# A nanobody against a Flavobacteriaceae receiver domain

Let's begin with a tyrosine. It sits near the end of a helix, beside a glutamate and just ahead of a short loop, in our target: a cyclic-phosphate processing receiver domain-containing protein from Flavobacteriaceae. Everything we say about structure and binding here comes from computation, not measurement.

Here is the target: MKKLFLDDVRTIDMIYDKSMESEFDIVRTFDEFVAYINKNGLPNYISFDNDLGLGEDGKIAPDGLAAAKWLVYESGLDLKDLEFYVHSANPVAAEQIKGLLTNYIKHLKATE

And here is the starting nanobody: EVQLVESGGGLVQAGGSLRLSCAASGRLSSSHSTGWFRQAPGKERTFVARIIFFLDVTYYADSVKGRFTISRDNAKNTVYLQMNSLKPEDTAIYYCAAGRPSSNEKYYKYWGQGTQVTVSS

Computed backbone of the complex, before any changes:
């Protein structure tokens, strides 16, 4: 199972060691994130950016926090063993994504 | 194992209210979703509402938003669906289900037997 990298512009070697490039698939938008996971299942590792730029309508696109919210609130997936990292430089967004996923996974493990 | 038992269904005039209850045997996980689905005669079963216990997050189908409220009472291990401003098109068998957070019924492993709600015009 490949790792998943959500980022609208960056490549793997900008965040991770170059030797890890083949371990990742890249998705560039919220919609691609959802489609990838619906098709391939939940990756064992996801690296999140938050800011995913503008949509085709010129409005702010759904961001990395929206992707994390989709995983927790709608996906129906078992996230118990998911590992993740937030590679966003935005400290508020990074804390929101980390908080949501960490707290939810912690409770999944506590009830199993 | 969780067993779910619905109650509170009945006949009510349009504009009226009912409160459905879903009592669980066993411990509902705070990280799991409990939801309500409904099935009108001859129709497919559709999502109504869900609550994710740990997060206290609720979701509603567009057709019931603003009229229905899902809530829980942890002491009684019970989830409620308060249905206000009822319309004839709300007539259905209402099912309680427990599973993973989703509007898609396939992620709900445990189901009640259903309770009939009939809204007369």
């Amino acid at each position: 199972m490949k790792k998943l990298f959500l980022d609208d512009v960056r490549t793997i070697d900008m965040i991770y060691d170059k030797s890890m490039e083949s371990e990742f698939d890249i998705v560039r938008t919220f919609d691609e994130f959802v489609a990838y996971i619906n098709k391939n299942g939940l990756p064992n590792y996801i690296s999140f950016d938050n800011d995913l730029g503008l949509g085709e309508d010129g409005k702010i696109a759904p961001d990395g926090l929206a992707a994390a919210k989709w995983l927790v609130y709608e996906s129906g997936l078992d996230l118990k063993d998911l590992e993740f990292y937030v590679h966003s430089a935005n400290p508020v967004a990074a804390e929101q994504i980390k908080g949501l996923l960490t707290n939810y996974i912690k409770h999944l493990k506590a009830t199993e | 194992e969780v067993q779910l038992v619905e109650s509170g269904g009945g006949l009510v005039q349009a504009g009226g209210s009912l409160r459905l209850s879903c009592a669980a045997s066993g411990r509902l996980s705070s990280s799991h979703s409990t939801g309500w689905f409904r099935q009108a005669p001859g129709k497919e079963r559709t999502f109504v509402a869900r609550i994710i216990f740990f997060l206290d997050v609720t979701y509603y189908a567009d057709s019931v938003k603003g009229r229905f409220t899902i809530s829980r009472d942890n002491a009684k291990n019970t989830v409620y669906l308060q249905m206000n401003s009822l319309k004839p098109e709300d007539t259905a068998i209402y099912y309680c289900a427990a599973g993973r957070p989703s509007s898609n019924e396939k992620y709900y492993k445990y189901w009640g037997q259903g309770t009939q709600v009939t809204v007369s015009s």

We number each chain sequentially, with no antibody scheme. Our tyrosine is the target's Y73, and the binder surrounds it with I52, L55, V57 and Y59 from CDR2 and P101 from CDR3. CDR3 also follows the target's loop around G76, while CDR1 and the binder's F54 reach a second helical stretch, from Y104 to T111. Each step changes the best design so far, which we call the baseline.

## S103W

The binder's S103, in CDR3, only grazes target E74. Given S103W, the binder will likely bind about as before, so the baseline stays. Tryptophan also just brushes E74. Elsewhere, binder F54 and Y59 gain packing, while R50 loses its salt bridge and L55 leaves target Y73. These shifts may cancel out.

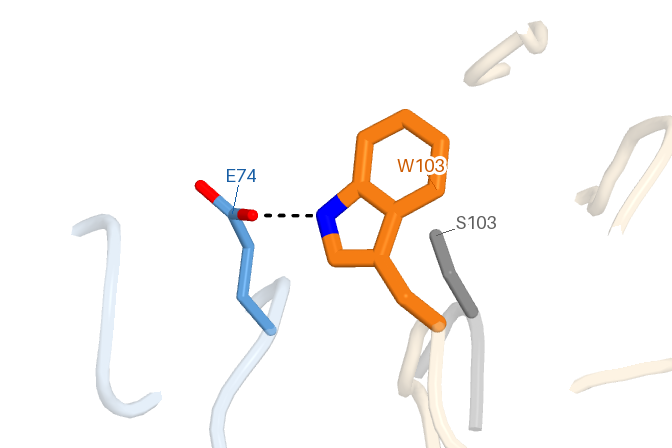
S103W beside target E74, with the old side chain gray, the new one orange and target residues blue. Only one of the repeated predictions is pictured each time, with dashes for its possible hydrogen bonds; the description keeps to bonds found in a majority of the models.

## S102D

Next door, binder S102 hydrogen-bonds to the backbone of target E74. The predicted call for S102D is a large loss, with no reliable placement of the binder. Aspartate probably cannot stand in for serine's small hydroxyl, and it brings negative charge toward a glutamate.

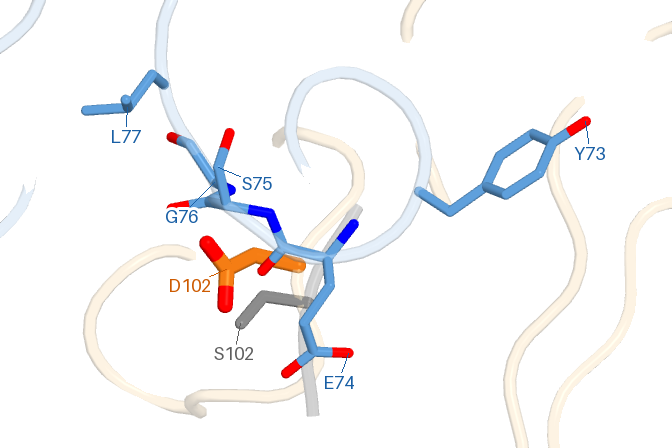
S102D laid onto the earlier design's pose, with target residues Y73 through L77.

## H32Y

In CDR1, binder H32 lightly touches target T111. The complex bearing H32Y is likely tighter, and this becomes our baseline. The tyrosine makes no lasting target contact, but binder S30 gains a hydrogen bond to target H107. The benefit may be indirect, through the shape of the loop.

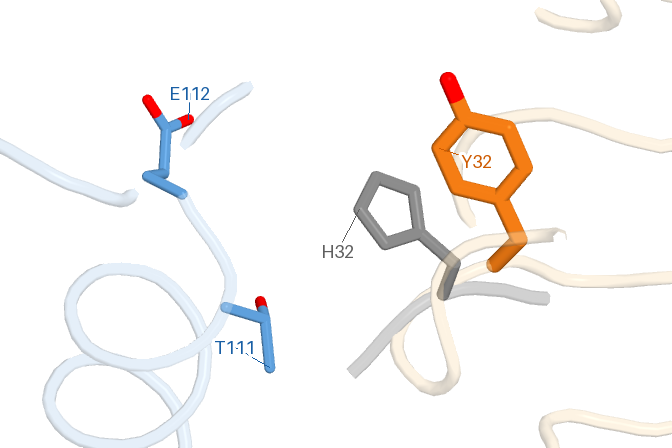
H32Y with target T111 and E112.

## R50V

Binder R50, in CDR2, hydrogen-bonds to the backbone of target Y73 and forms a salt bridge with E74. Given R50V, the binder will likely bind far worse. No dependable pose emerges, presumably because short, nonpolar valine can supply neither interaction.

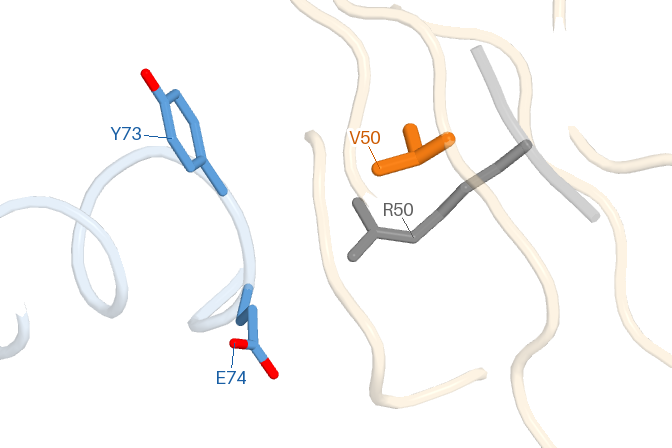
R50V with target Y73 and E74.

## S29R

Back in CDR1, binder S29 now just skims target T111. For S29R, the computed call is essentially no change, and we keep serine. Arginine does form a salt bridge with target E112, but at the exposed end of the chain such a pair may be worth little.

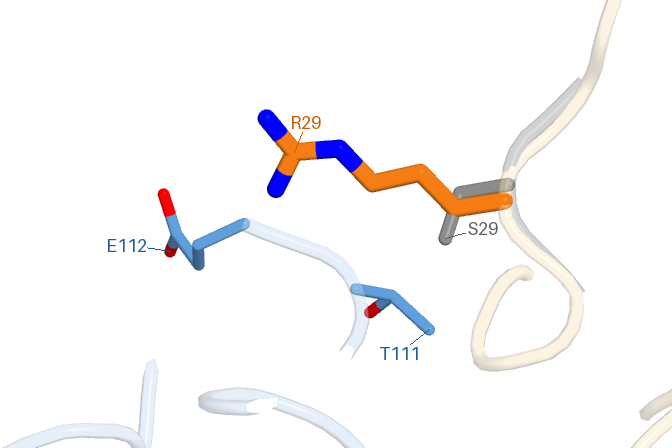
S29R with target T111 and E112.

## S29T

We take the same serine, with its faint touch on target T111. The complex bearing S29T is likely little different from the baseline, which stands. Threonine finds no consistent partner, suggesting that this position contributes little here.

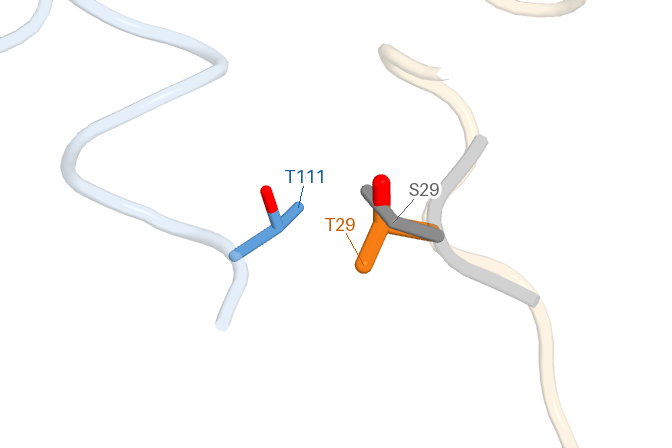
S29T with target T111.

## S102W

We return to binder S102 and its bond to the backbone of target E74. With S102W, we expect much weaker binding. The binder has no trustworthy placement; tryptophan removes the hydroxyl and is probably too bulky as well.

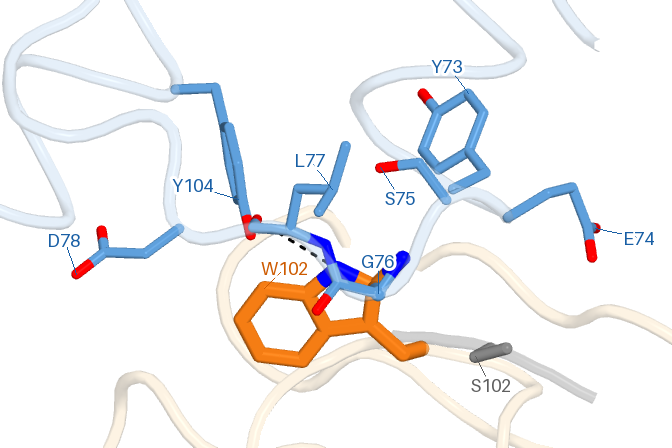
S102W with target Y73 through D78, and Y104.

## L55D

Binder L55, in CDR2, rests against target Y73 and Y104. The predicted call for L55D is a gain, and we carry it forward alongside H32Y. Aspartate still packs against Y73 and now hydrogen-bonds to it, plausibly because a carboxylate suits tyrosine's hydroxyl. Other shifts may contribute: binder S30 adds a backbone hydrogen bond to target H107, and binder R100 trades its bond to the target's G76 backbone for a salt bridge with D78.

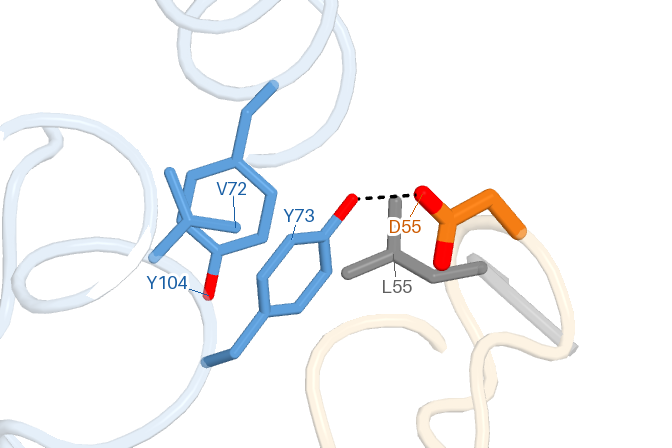
L55D with target V72, Y73 and Y104.

## S102I

Again we replace binder S102, the partner of the target's E74 backbone. The complex bearing S102I is likely far looser, and its arrangement is uncertain. Isoleucine is much smaller than tryptophan, but its branched hydrocarbon offers no hydrogen bond, which may be the shared problem.

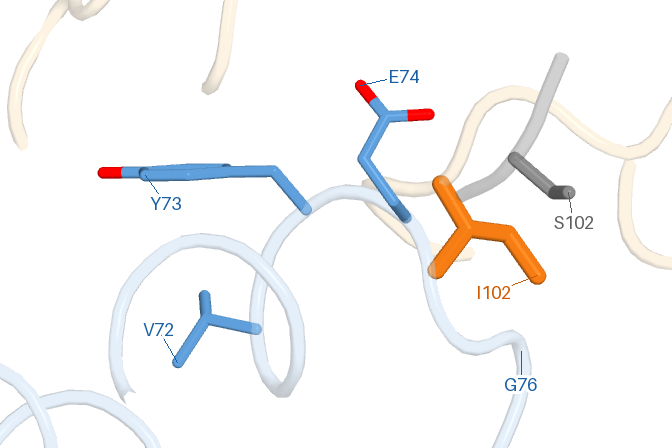
S102I with target V72, Y73, E74 and G76.

## F54L

Binder F54, in CDR2, lies against target N103, Y104 and H107. Given F54L, the binder will likely bind much less well. Leucine keeps Y104 and H107 but loses N103. Binder S31 picks up target Y104, while the S30 and R100 shifts we saw with L55D reverse. This patch seems to need a broad, flat ring beyond mere hydrophobicity.

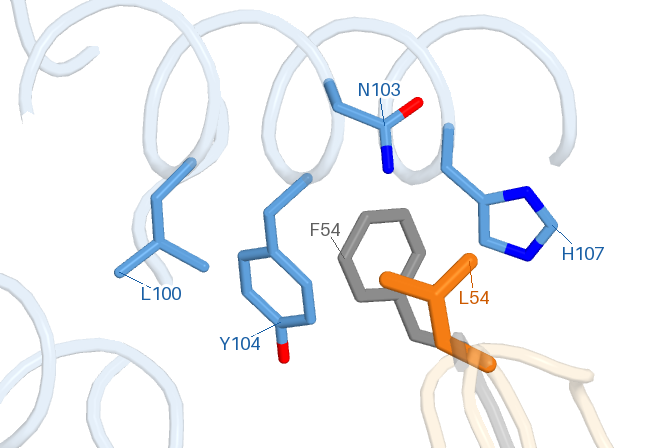
F54L with target L100, N103, Y104 and H107.

## P101K

Binder P101, in CDR3, packs against target Y73 and shares a backbone-to-backbone hydrogen bond with G76. For P101K, the modelled call is a heavy loss. No convincing pose remains. Proline's rigid ring probably holds the loop in register, which flexible lysine would struggle to do.

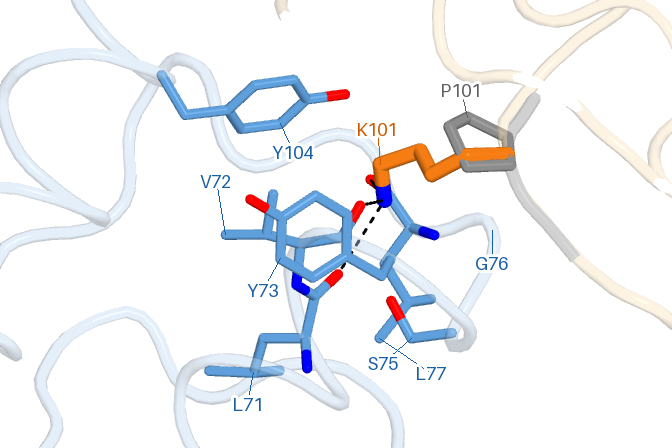
P101K with nearby target residues, including Y73, G76 and Y104.

## Y107E

The binder's Y107, also in CDR3, covers target S75 and G76. The complex bearing Y107E is likely looser, so tyrosine stays. Glutamate retains only the G76 contact, and probably covers this loop less well than a flat ring does.

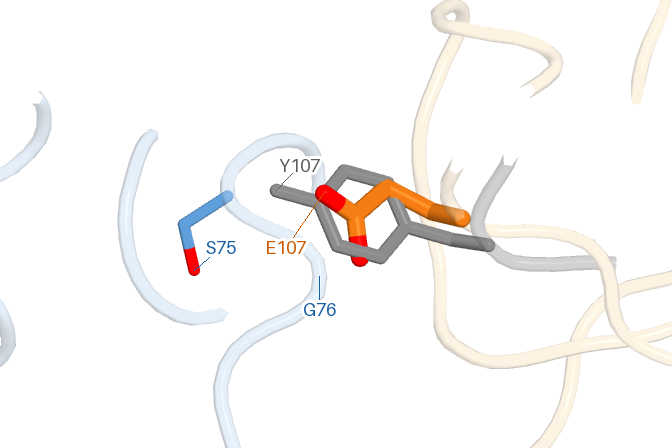
Y107E with target S75 and G76.

## F54D

Back to binder F54, spanning target N103, Y104 and H107. With F54D, we expect far poorer binding. This time the binder cannot be placed reliably at all. Aspartate lacks both the ring and leucine's nonpolar surface, which fits a need for aromatic packing.

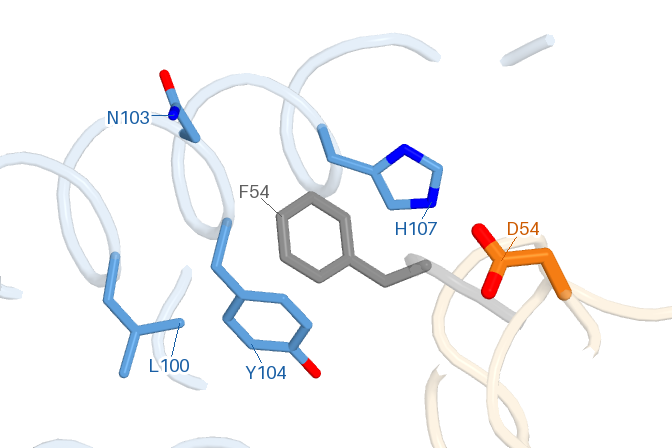
F54D laid onto the earlier design's pose, with target L100, N103, Y104 and H107.

## S33A

Binder S33, in CDR1, has no persistent contact with the target. The computed call for S33A is a gain, and it joins the baseline. Alanine makes no steady contact either, but its neighbors shift: binder S29 packs on target T111, S30 packs on H107 while giving up its backbone bond there, and the S31 backbone bonds to Y104. Binder R100 lets go of target D78. Removing the hydroxyl may let CDR1 settle against the helix.

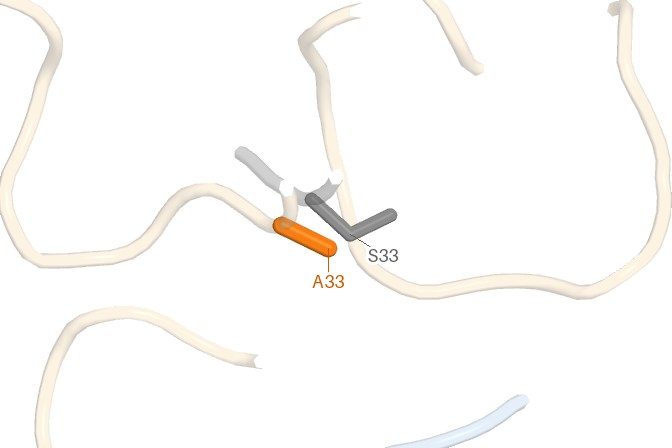
S33A, with no target residue close enough to be drawn.

## S102G

Now we remove the side chain of binder S102, which still bonds to the backbone of target E74. The complex bearing S102G is likely much looser. Glycine only brushes target Y73 and E74. Binder S30 and Y107 gain hydrogen bonds, but the CDR1 contacts that came with S33A disappear. Bulk cannot be blamed here, so the missing serine hydroxyl is the simplest explanation for all the changes at this position.

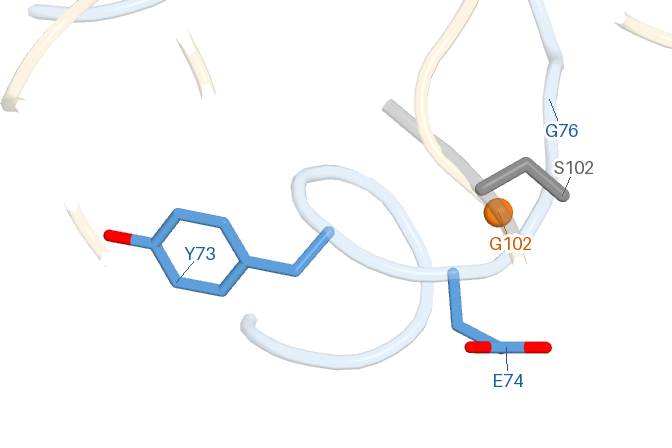
S102G with target Y73, E74 and G76.

## S103D

In this baseline, binder S103 hydrogen-bonds to target E74 through both backbone and side chain. Given S103D, the binder will likely bind far worse. Aspartate puts negative charge close to E74, and the recent CDR1 contacts vanish, although binder S30 and Y59 pick up others. Since uncharged tryptophan was tolerated in the starting design, repulsion is the likely cause.

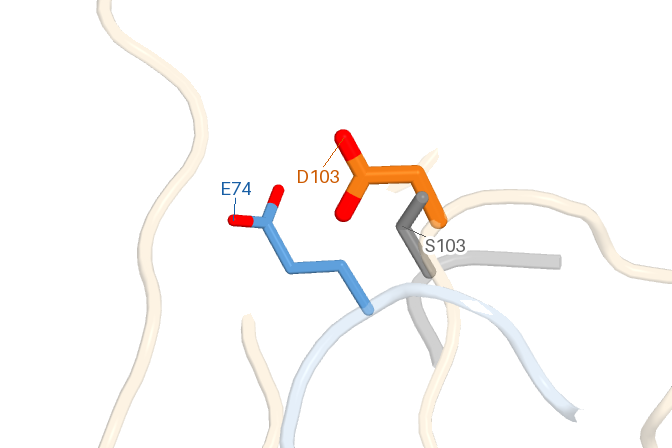
S103D with target E74.

## S30Y

Binder S30, in CDR1, both packs against target H107 and hydrogen-bonds to it. The predicted call for S30Y is a loss, so we keep serine. Tyrosine preserves the packing without the hydrogen bond, and binder R100 gains contact with target L77 and D78. The small hydroxyl appears to suit this histidine better than a ring.

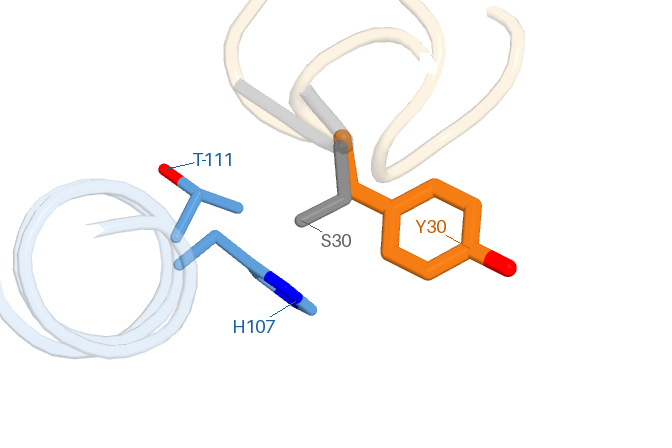
S30Y with target H107 and T111.

## The resulting design

Our best design is H32Y/S33A/L55D. It is predicted to bind far better than the start, with a confidently modelled interface.

Here is its sequence: EVQLVESGGGLVQAGGSLRLSCAASGRLSSSYATGWFRQAPGKERTFVARIIFFDDVTYYADSVKGRFTISRDNAKNTVYLQMNSLKPEDTAIYYCAAGRPSSNEKYYKYWGQGTQVTVSS

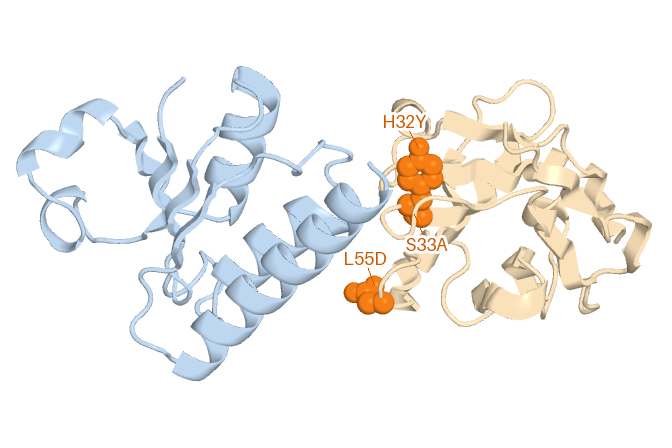
The whole final complex, with the target pale blue, the binder pale orange and the side chains that differ from the start as orange spheres.

## What this target wants

Around target Y73, the predictions favor close packing, with a rigid proline at binder position 101 and a hydrogen-bonding aspartate at 55. For target E74 and the adjoining backbone, they favor a long, positive arginine at binder position 50 and serine at 102, with an uncharged residue at 103. They favor aromatic rings at binder position 54, against target N103, Y104 and H107, and at binder position 107, over target S75 and G76.

In CDR1, the models prefer a small hydroxyl at 30 for target H107, and tyrosine at 32 and alanine at 33, which both seem to act indirectly. Position 29 appears tolerant. What the predictions advise against is negative charge beside target E74, giving up either aromatic ring, and replacing the binder's R50, P101 or S102.